# A nanobody against a baseplate protein J-like domain

The binder covered a largely nonpolar surface formed by a short helix and neighbouring loops of its target, a baseplate protein J-like domain-containing protein from a marine sediment metagenome.

Target sequence: MADRRAFMAYDIENQIADTEGKTAGKIYEKIIDITSAEIKLLVTAPKLLVDAPGTKKVLEFVSAVLYIDYNSTTYDTNTSLTVQTVTGNTALSGAVTGTNFLHKTADAYTVMAPLGTAAGVVTDVNDGLELVAIGIPATGNSPMKIKIAYRIHDFN

Starting nanobody: EVQLLESGGGEVQPGGSLRLSCAASGFTISSALMSWYRQAPGKQREWVSTILRDGEAVYAESVKGRFTISRDNAKNTLYLQMSSLRAEDTAVYYCAAAMDNPELKIAVIYWGQGTLVTVKP

Folding the sequences together gives this model.
């Protein structure tokens, strides 16, 4: 049983990568939990999602799914959320407006798409991904999750 | 006009304590998201702590249990009590105020000039 998994992964994926010169792009996924206090801080303390990948590497933002776990009090300010680069503060995602997410009064999901231009979805070298907001809610007590999908690119 | 003036920085031995102050003018600090940041030589500015408008305090993991943020609304002053200081706490510490601009629907962040904290090796 264990040999079956090792056989398929080893022979197929490694042989294709070796003959064509590069390993096929792998999508990584992470889920990050964000407390209501952290949501109120996103303007001043953006939430780290993915660490910088190391020298000579870049990250590609692929997509994210946001989940709000409604508690009892909605956020009072409509604010947009985006994924941006940590050092460069460059937006890599489209904005999720407050009315489509933080202002909800029930559990909700929404998709965060990459910006649709060739310039908009890859970090500078050795830079990370973070979640940021443009407004500061005074109320609100619902935590959220973000499931982020990304690639790591190495041009060595 | 919004102004933030930090004070209280200085040299301290490891394990020592300092209290930083940030005198604010041109706005009421209880109406803003008040924060401390720090920047060590050769590093990016990093978030240290925030006191929310309702008085809830939130801290970076590296300073939890050692630093306490507070404010005195009557004096319009933000504080950072630092204890158990370590060499890696050496940095310029900045006060910041974040306020919503309701017409632009964005936050605007104002910065102080910074105060230097040096923890001797």
């Amino acid at each position: 049983m264990a040999d079956r998994r090792a056989f398929m992964a080893y022979d197929i994926e490694n042989q294709i990568a070796d003959t064509e010169g590069k390993t096929a792009g792998k999508i990584y996924e992470k889920i990050i939990d964000i407390t209501s206090a952290e949501i109120k801080l996103l303007v001043t303390a953006p939430k780290l999602l993915v660490d910088a990948p190391g020298t000579k590497k870049v990250l590609e933002f692929v997509s994210a799914v946001l989940y709000i776990d409604y508690n009892s009090t909605t956020y009072d300010t409509n604010t947009s959320l985006t994924v941006q680069t940590v050092t460069g503060n460059t937006a890599l995602s489209g904005a999720v407006t407050g009315t489509n997410f933080l202002h909800k009064t029930a559990d909700a999901y929404t998709v965060m798409a990459p910006l649709g231009t060739a310039a908009g979805v890859v970090t500078d070298v050795n830079d990370g991904l973070e979640l940021v907001a443009i407004g500061i809610p005074a109320t609100g007590n619902s935590p959220m999750k973000i499931k982020i999908a990304y690639r790591i690119h190495d041009f060595n | 006009e919004v102004q933030l003036l930090e004070s209280g920085g200085g040299e301290v031995q490891p394990g020592g304590s300092l209290r930083l102050s940030c005198a604010a003018s041109g706005f009421t600090i209880s109406s803003a998201l008040m924060s401390w940041y720090r920047q060590a030589p050769g590093k990016q500015r990093e978030w240290v702590s925030t006191i929310l408008r309702d008085g809830e305090a939130v801290y970076a993991e590296s300073v939890k249990g050692r630093f306490t943020i507070s404010r005195d609304n009557a004096k319009n002053t933000l504080y950072l009590q630092m204890s158990s200081l370590r060499a890696e706490d050496t940095a310029v510490y900045y006060c910041a105020a974040a306020m919503d601009n309701p017409e632009l629907k964005i936050a605007v962040i104002y910065w102080g000039q910074g105060t230097l904290v040096t923890v001797k090796p």

The target helix presented Leu41, Val43 and Thr44, while the loop from Ile134 to Ala138 offered hydrophobic side chains and exposed backbone. Residues are numbered sequentially along each chain, without an antibody numbering scheme. All structures and binding outcomes were predicted, and none was measured. Each design was compared with its parent sequence, the best obtained up to that point.

## 1. Thr50Trp

Thr50, in the binder's CDR2, rested against target Leu41. Replacing it with tryptophan decreased predicted affinity sharply. No reliable complex was modelled, perhaps because the indole ring could not fit against the helix.

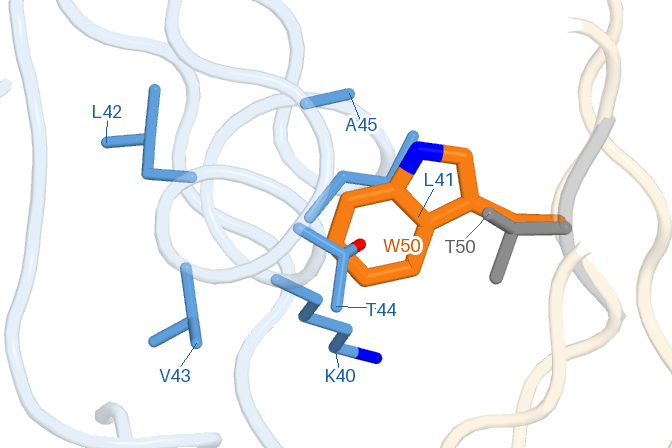
Thr50Trp laid onto the parent pose near target Leu41 and Thr44, with the old side chain gray, the new one orange and target residues blue. These views use one predicted model apiece and draw its polar contacts as dashes; the discussion ignores those that don't recur across predictions.

## 2. Leu33His and Val58Ile

Leu33 in CDR1 touched target Leu41, Thr44 and Ile136, and Val58 in CDR2 also met Leu41. The double edit was far inferior by the score and gave no dependable binding geometry. A polar imidazole may have suited this hydrophobic spot poorly, although neither edit was tested alone.

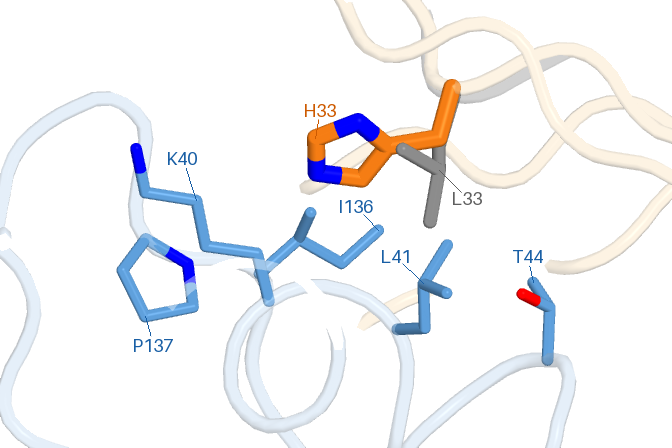
Leu33His laid onto the parent pose among target Leu41, Thr44 and Ile136.

## 3. Ala107Leu

Ala107 in CDR3 nestled against target Val43 and Ile136, and its backbone hydrogen-bonded to that of target Ile134. With leucine here, predicted affinity was much lower. The binder could not be placed with confidence, suggesting that the space held little more than a methyl group.

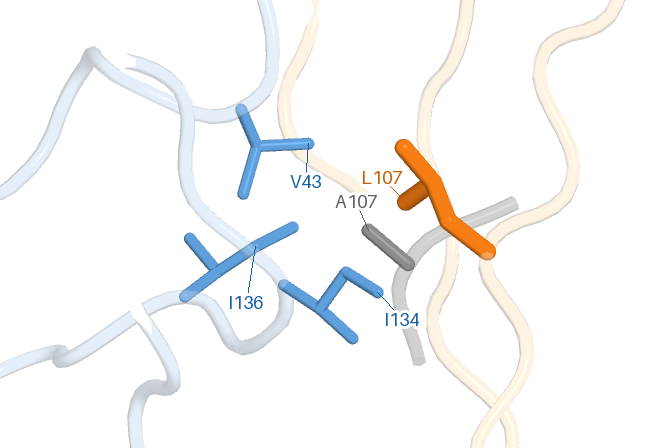
Ala107Leu beside target Val43, Ile134 and Ile136.

## 4. Asp100Asn

Asp100 in CDR3 lay against target Ile136 and hydrogen-bonded to its backbone. Predicted affinity increased with asparagine, and this design became the parent sequence.

Asn100 kept both interactions, while binder Leu33 lost contact with target Thr44 and binder Arg53 stopped packing against Ile136. The contacts therefore did not explain the gain. A neutral amide is generally cheaper to remove from water than a carboxylate, which may have mattered beside a hydrophobic residue.

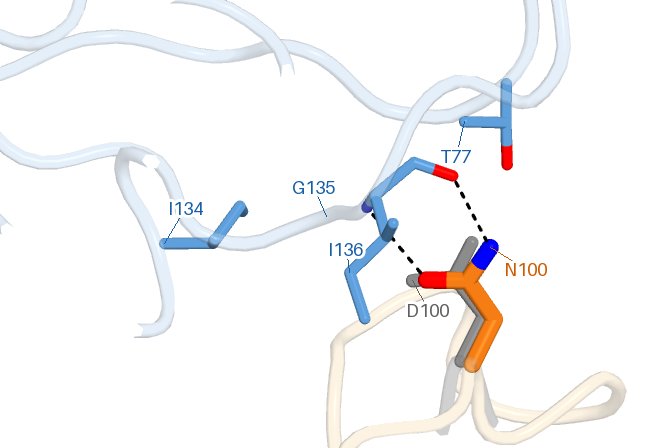
Asp100Asn near target Thr77, Ile134, Gly135 and Ile136.

## 5. Ile106Arg

Ile106 in CDR3 made a nonpolar contact with target Ile134. The arginine design was superior by the score and was carried forward. Arg106 still leaned on Ile134, and binder Leu33 regained target Thr44. Arginine's methylene groups plausibly preserved the packing while its charged end stayed in water.

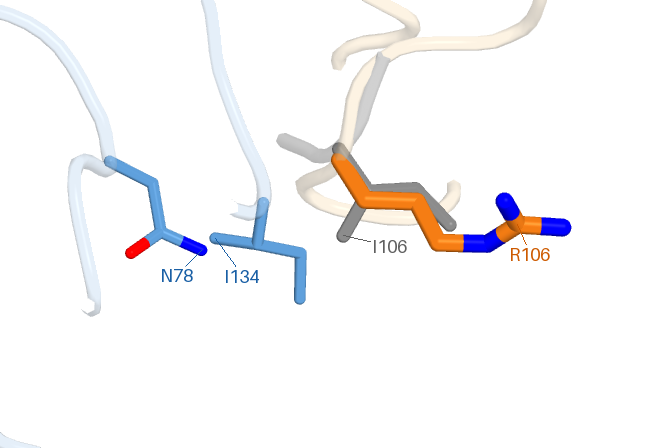
Ile106Arg with target Asn78 and Ile134.

## 6. Arg53Leu and Lys105Gly

In this parent sequence, Arg53 in CDR2 hydrogen-bonded to the backbone of target Pro137 and touched Ala138. The backbone of Lys105 in CDR3 bonded to target Asn78. Together the edits gave higher predicted affinity, and both were retained.

Leu53 packed against target Ile136 and Ala138, while Gly105 only grazed target Ile134. Binder Leu52 picked up target Lys40, and binder Gln44 left target Thr87. Hydrophobic packing may have outweighed the lost hydrogen bonds, but the gain could not be assigned to either edit.

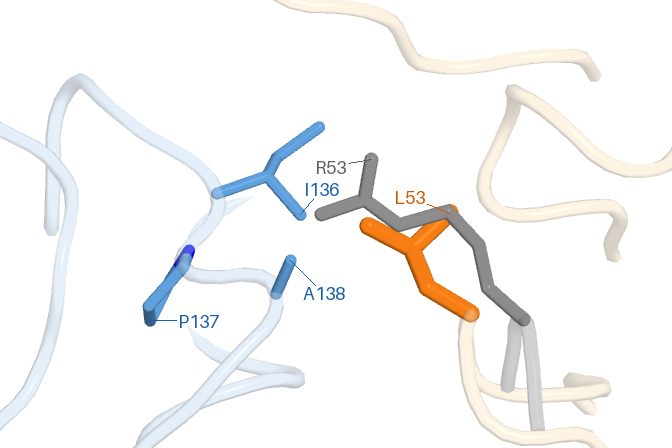
Arg53Leu beside target Ile136, Pro137 and Ala138.

## 7. Leu53Arg and Arg106Ile

These edits restored the starting residues in place of binder Leu53, which covered target Ile136 and Ala138, and binder Arg106, which met target Ile134. Predicted affinity decreased steeply, so the parent sequence stood.

Arg53 hydrogen-bonded to the Ile136 backbone and Ile106 still touched Ile134. Binder Leu33 and Gln44 even gained contacts, with target Leu41 and Thr87 respectively. The result agreed with designs 5 and 6, without showing how much each reversal cost.

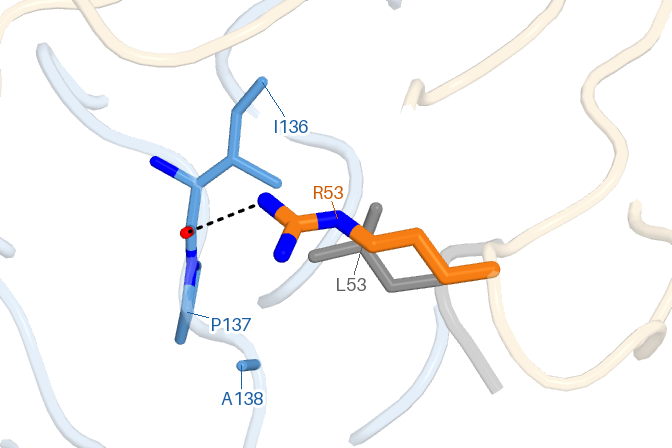
Leu53Arg beside target Ile136, Pro137 and Ala138.

## 8. Ala107Thr

Threonine added a branch to binder Ala107, which sat against target Val43 and Ile136 and paired with the Ile134 backbone. By the score, the design was far inferior.

Thr107 kept the packing, but the bond to Ile134 gave way to one with the backbone of target Gly135. Binder Arg106 lost Ile134, and binder Ile109 lost Val43. Even this modest enlargement apparently pushed CDR3 out of position.

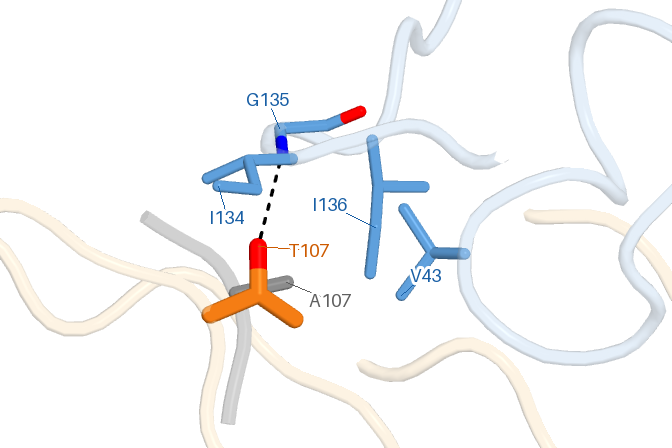
Ala107Thr with target Val43, Ile134, Gly135 and Ile136.

## 9. Ala107Trp

Tryptophan replaced the same binder alanine, next to target Val43 and Ile136. The predicted affinity was far lower, and no trustworthy pose emerged. As with leucine and threonine, crowding was the likely cause.

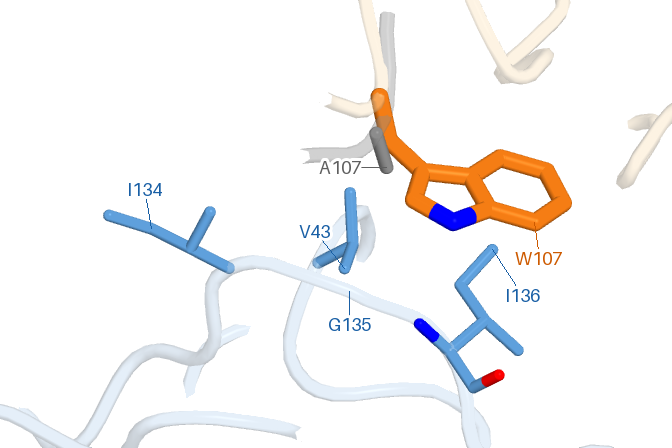
Ala107Trp with target Val43, Ile134, Gly135 and Ile136.

## 10. Ser35Leu

Ser35 in CDR1 only just reached target Thr44. Leucine brought a large decrease in predicted affinity. Leu35 did pack against Thr44, but binder Leu33 and Tyr37 lost their packing there, and binder Trp47 lost target Leu41. The longer side chain probably acted as a wedge, holding its neighbours off the helix.

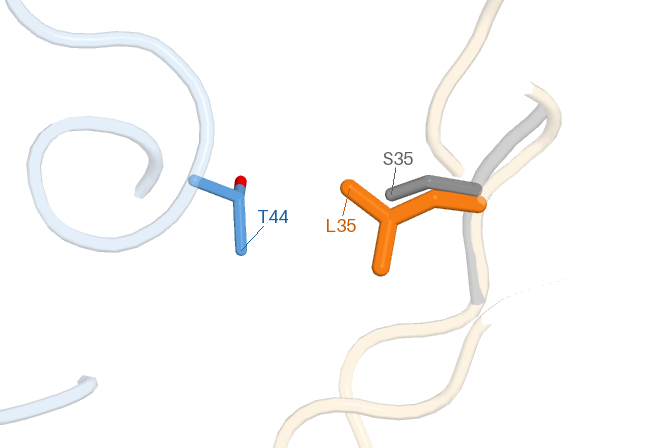
Ser35Leu facing target Thr44.

## 11. Gly105Thr

Binder Gly105 made only glancing contact with target Ile134. Threonine left predicted affinity essentially unchanged and was not adopted. Its backbone hydrogen-bonded to target Asn78, as that of Lys105 had, so this bond seemed to offer little net benefit.

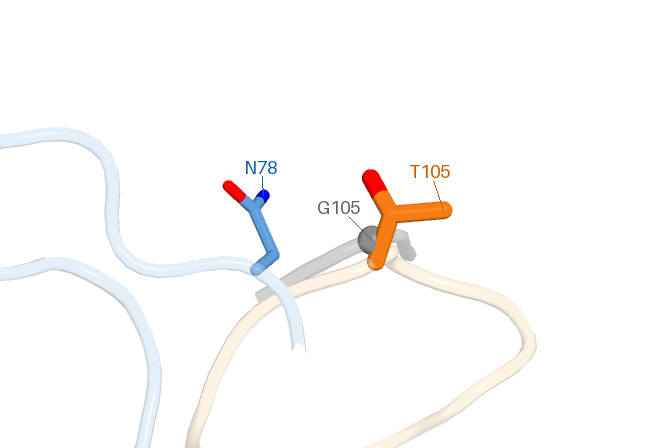
Gly105Thr near target Asn78.

## 12. Leu52Ile and Asn100Val

Leu52 in CDR2 lay across target Ala37, Lys40 and Leu41, while binder Asn100 held target Ile136 through packing and a hydrogen bond to its backbone. The pair of edits proved far inferior by the score, leaving the binder's placement uncertain. Valine's side chain cannot hydrogen-bond, and isoleucine branches closer to the backbone than leucine, so either could have been responsible.

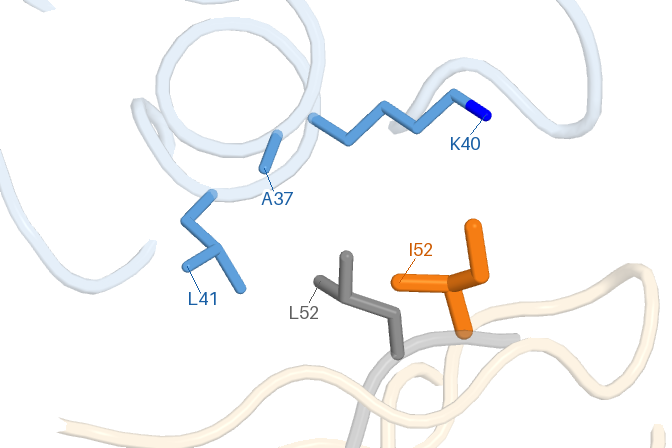
Leu52Ile with target Ala37, Lys40 and Leu41.

## 13. Leu53Trp and Asn100Thr

Binder Leu53 and Asn100 both contacted target Ile136, with Leu53 also reaching target Ala138. Predicted affinity was much lower when both were replaced, and no convincing complex resulted. Tryptophan may have been too bulky, or threonine too short to reach the target backbone, but the two effects could not be separated.

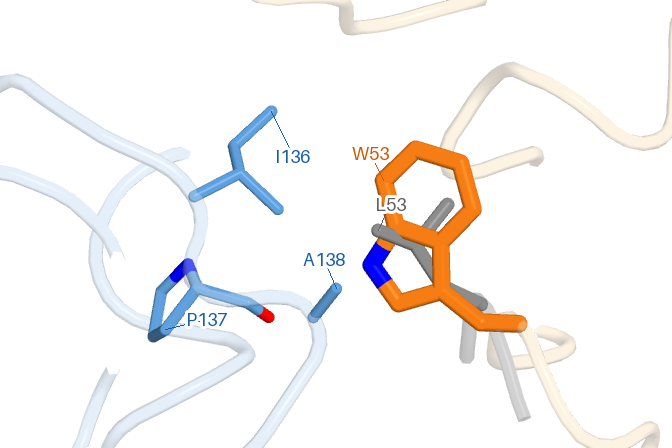
Leu53Trp laid onto the parent pose beside target Ile136, Pro137 and Ala138.

## 14. Val58Tyr

Binder Val58 touched target Leu41. The tyrosine design was about level by the score, and the parent sequence was kept. Tyr58 reached target Ala37 as well as Leu41, while binder Leu52 lost Ala37. Binder Thr50 gained a hydrogen bond to target Thr44, and binder Gln44 met target Thr87. There appeared to be room for a ring, although the added contacts brought no predicted advantage.

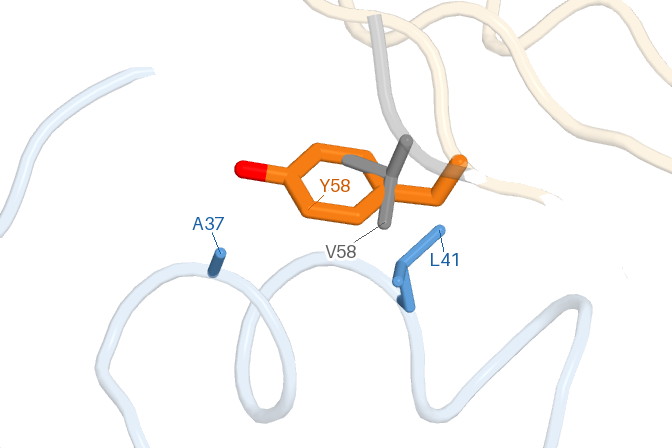
Val58Tyr beside target Ala37 and Leu41.

## 15. Glu56Trp and Ala107Met

Glu56 in CDR2 brushed target Ala37, whereas binder Ala107 fitted closely against target Val43 and Ile136. With both enlarged, predicted affinity decreased greatly, and the binding mode was unresolved. The other edits at position 107 made methionine the likelier cause, though Trp56 may have contributed.

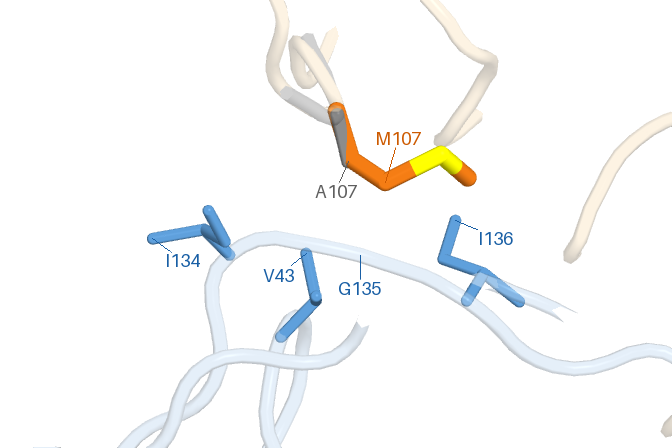
Ala107Met laid onto the parent pose near target Val43, Ile134 and Ile136.

## The final design and the target's preferences

Design 6 was the best of the series, carrying Arg53Leu, Asp100Asn, Lys105Gly and Ile106Arg. Its predicted affinity was far higher than that of the starting nanobody, and its interface was modelled with confidence.

Final sequence: EVQLLESGGGEVQPGGSLRLSCAASGFTISSALMSWYRQAPGKQREWVSTILLDGEAVYAESVKGRFTISRDNAKNTLYLQMSSLRAEDTAVYYCAAAMNNPELGRAVIYWGQGTLVTVKP

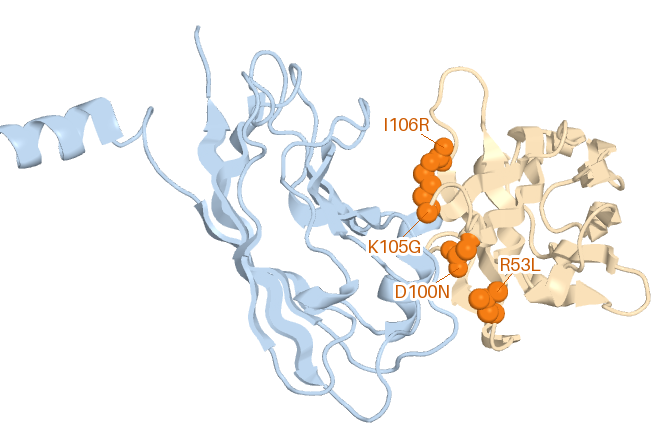
The final complex, with the target pale blue, the binder pale orange and side chains that differ from the start as orange spheres.

The predictions favored close, mostly nonpolar cover of the target helix, supplied by binder Leu33, Thr50, Leu52, Val58 and Ile109 together with framework Tyr37 and Trp47. Along the target loop, they favored alanine at binder position 107, paired by its backbone with target Ile134, and a neutral amide at 100, bonded to the backbone of target Ile136. Arginine was preferred to isoleucine at 106. Leucine appeared preferable at 53, although it was only assessed alongside other edits.

Binder positions 58 and 105 tolerated tyrosine and threonine, respectively, without benefit. The predictions argued against enlarging Ala107 or placing bulky residues at 35 and 50, and less directly against histidine at 33 and β-branched residues at 100. They favored preserving the fit of these small side chains over adding a contact at the expense of neighbouring ones.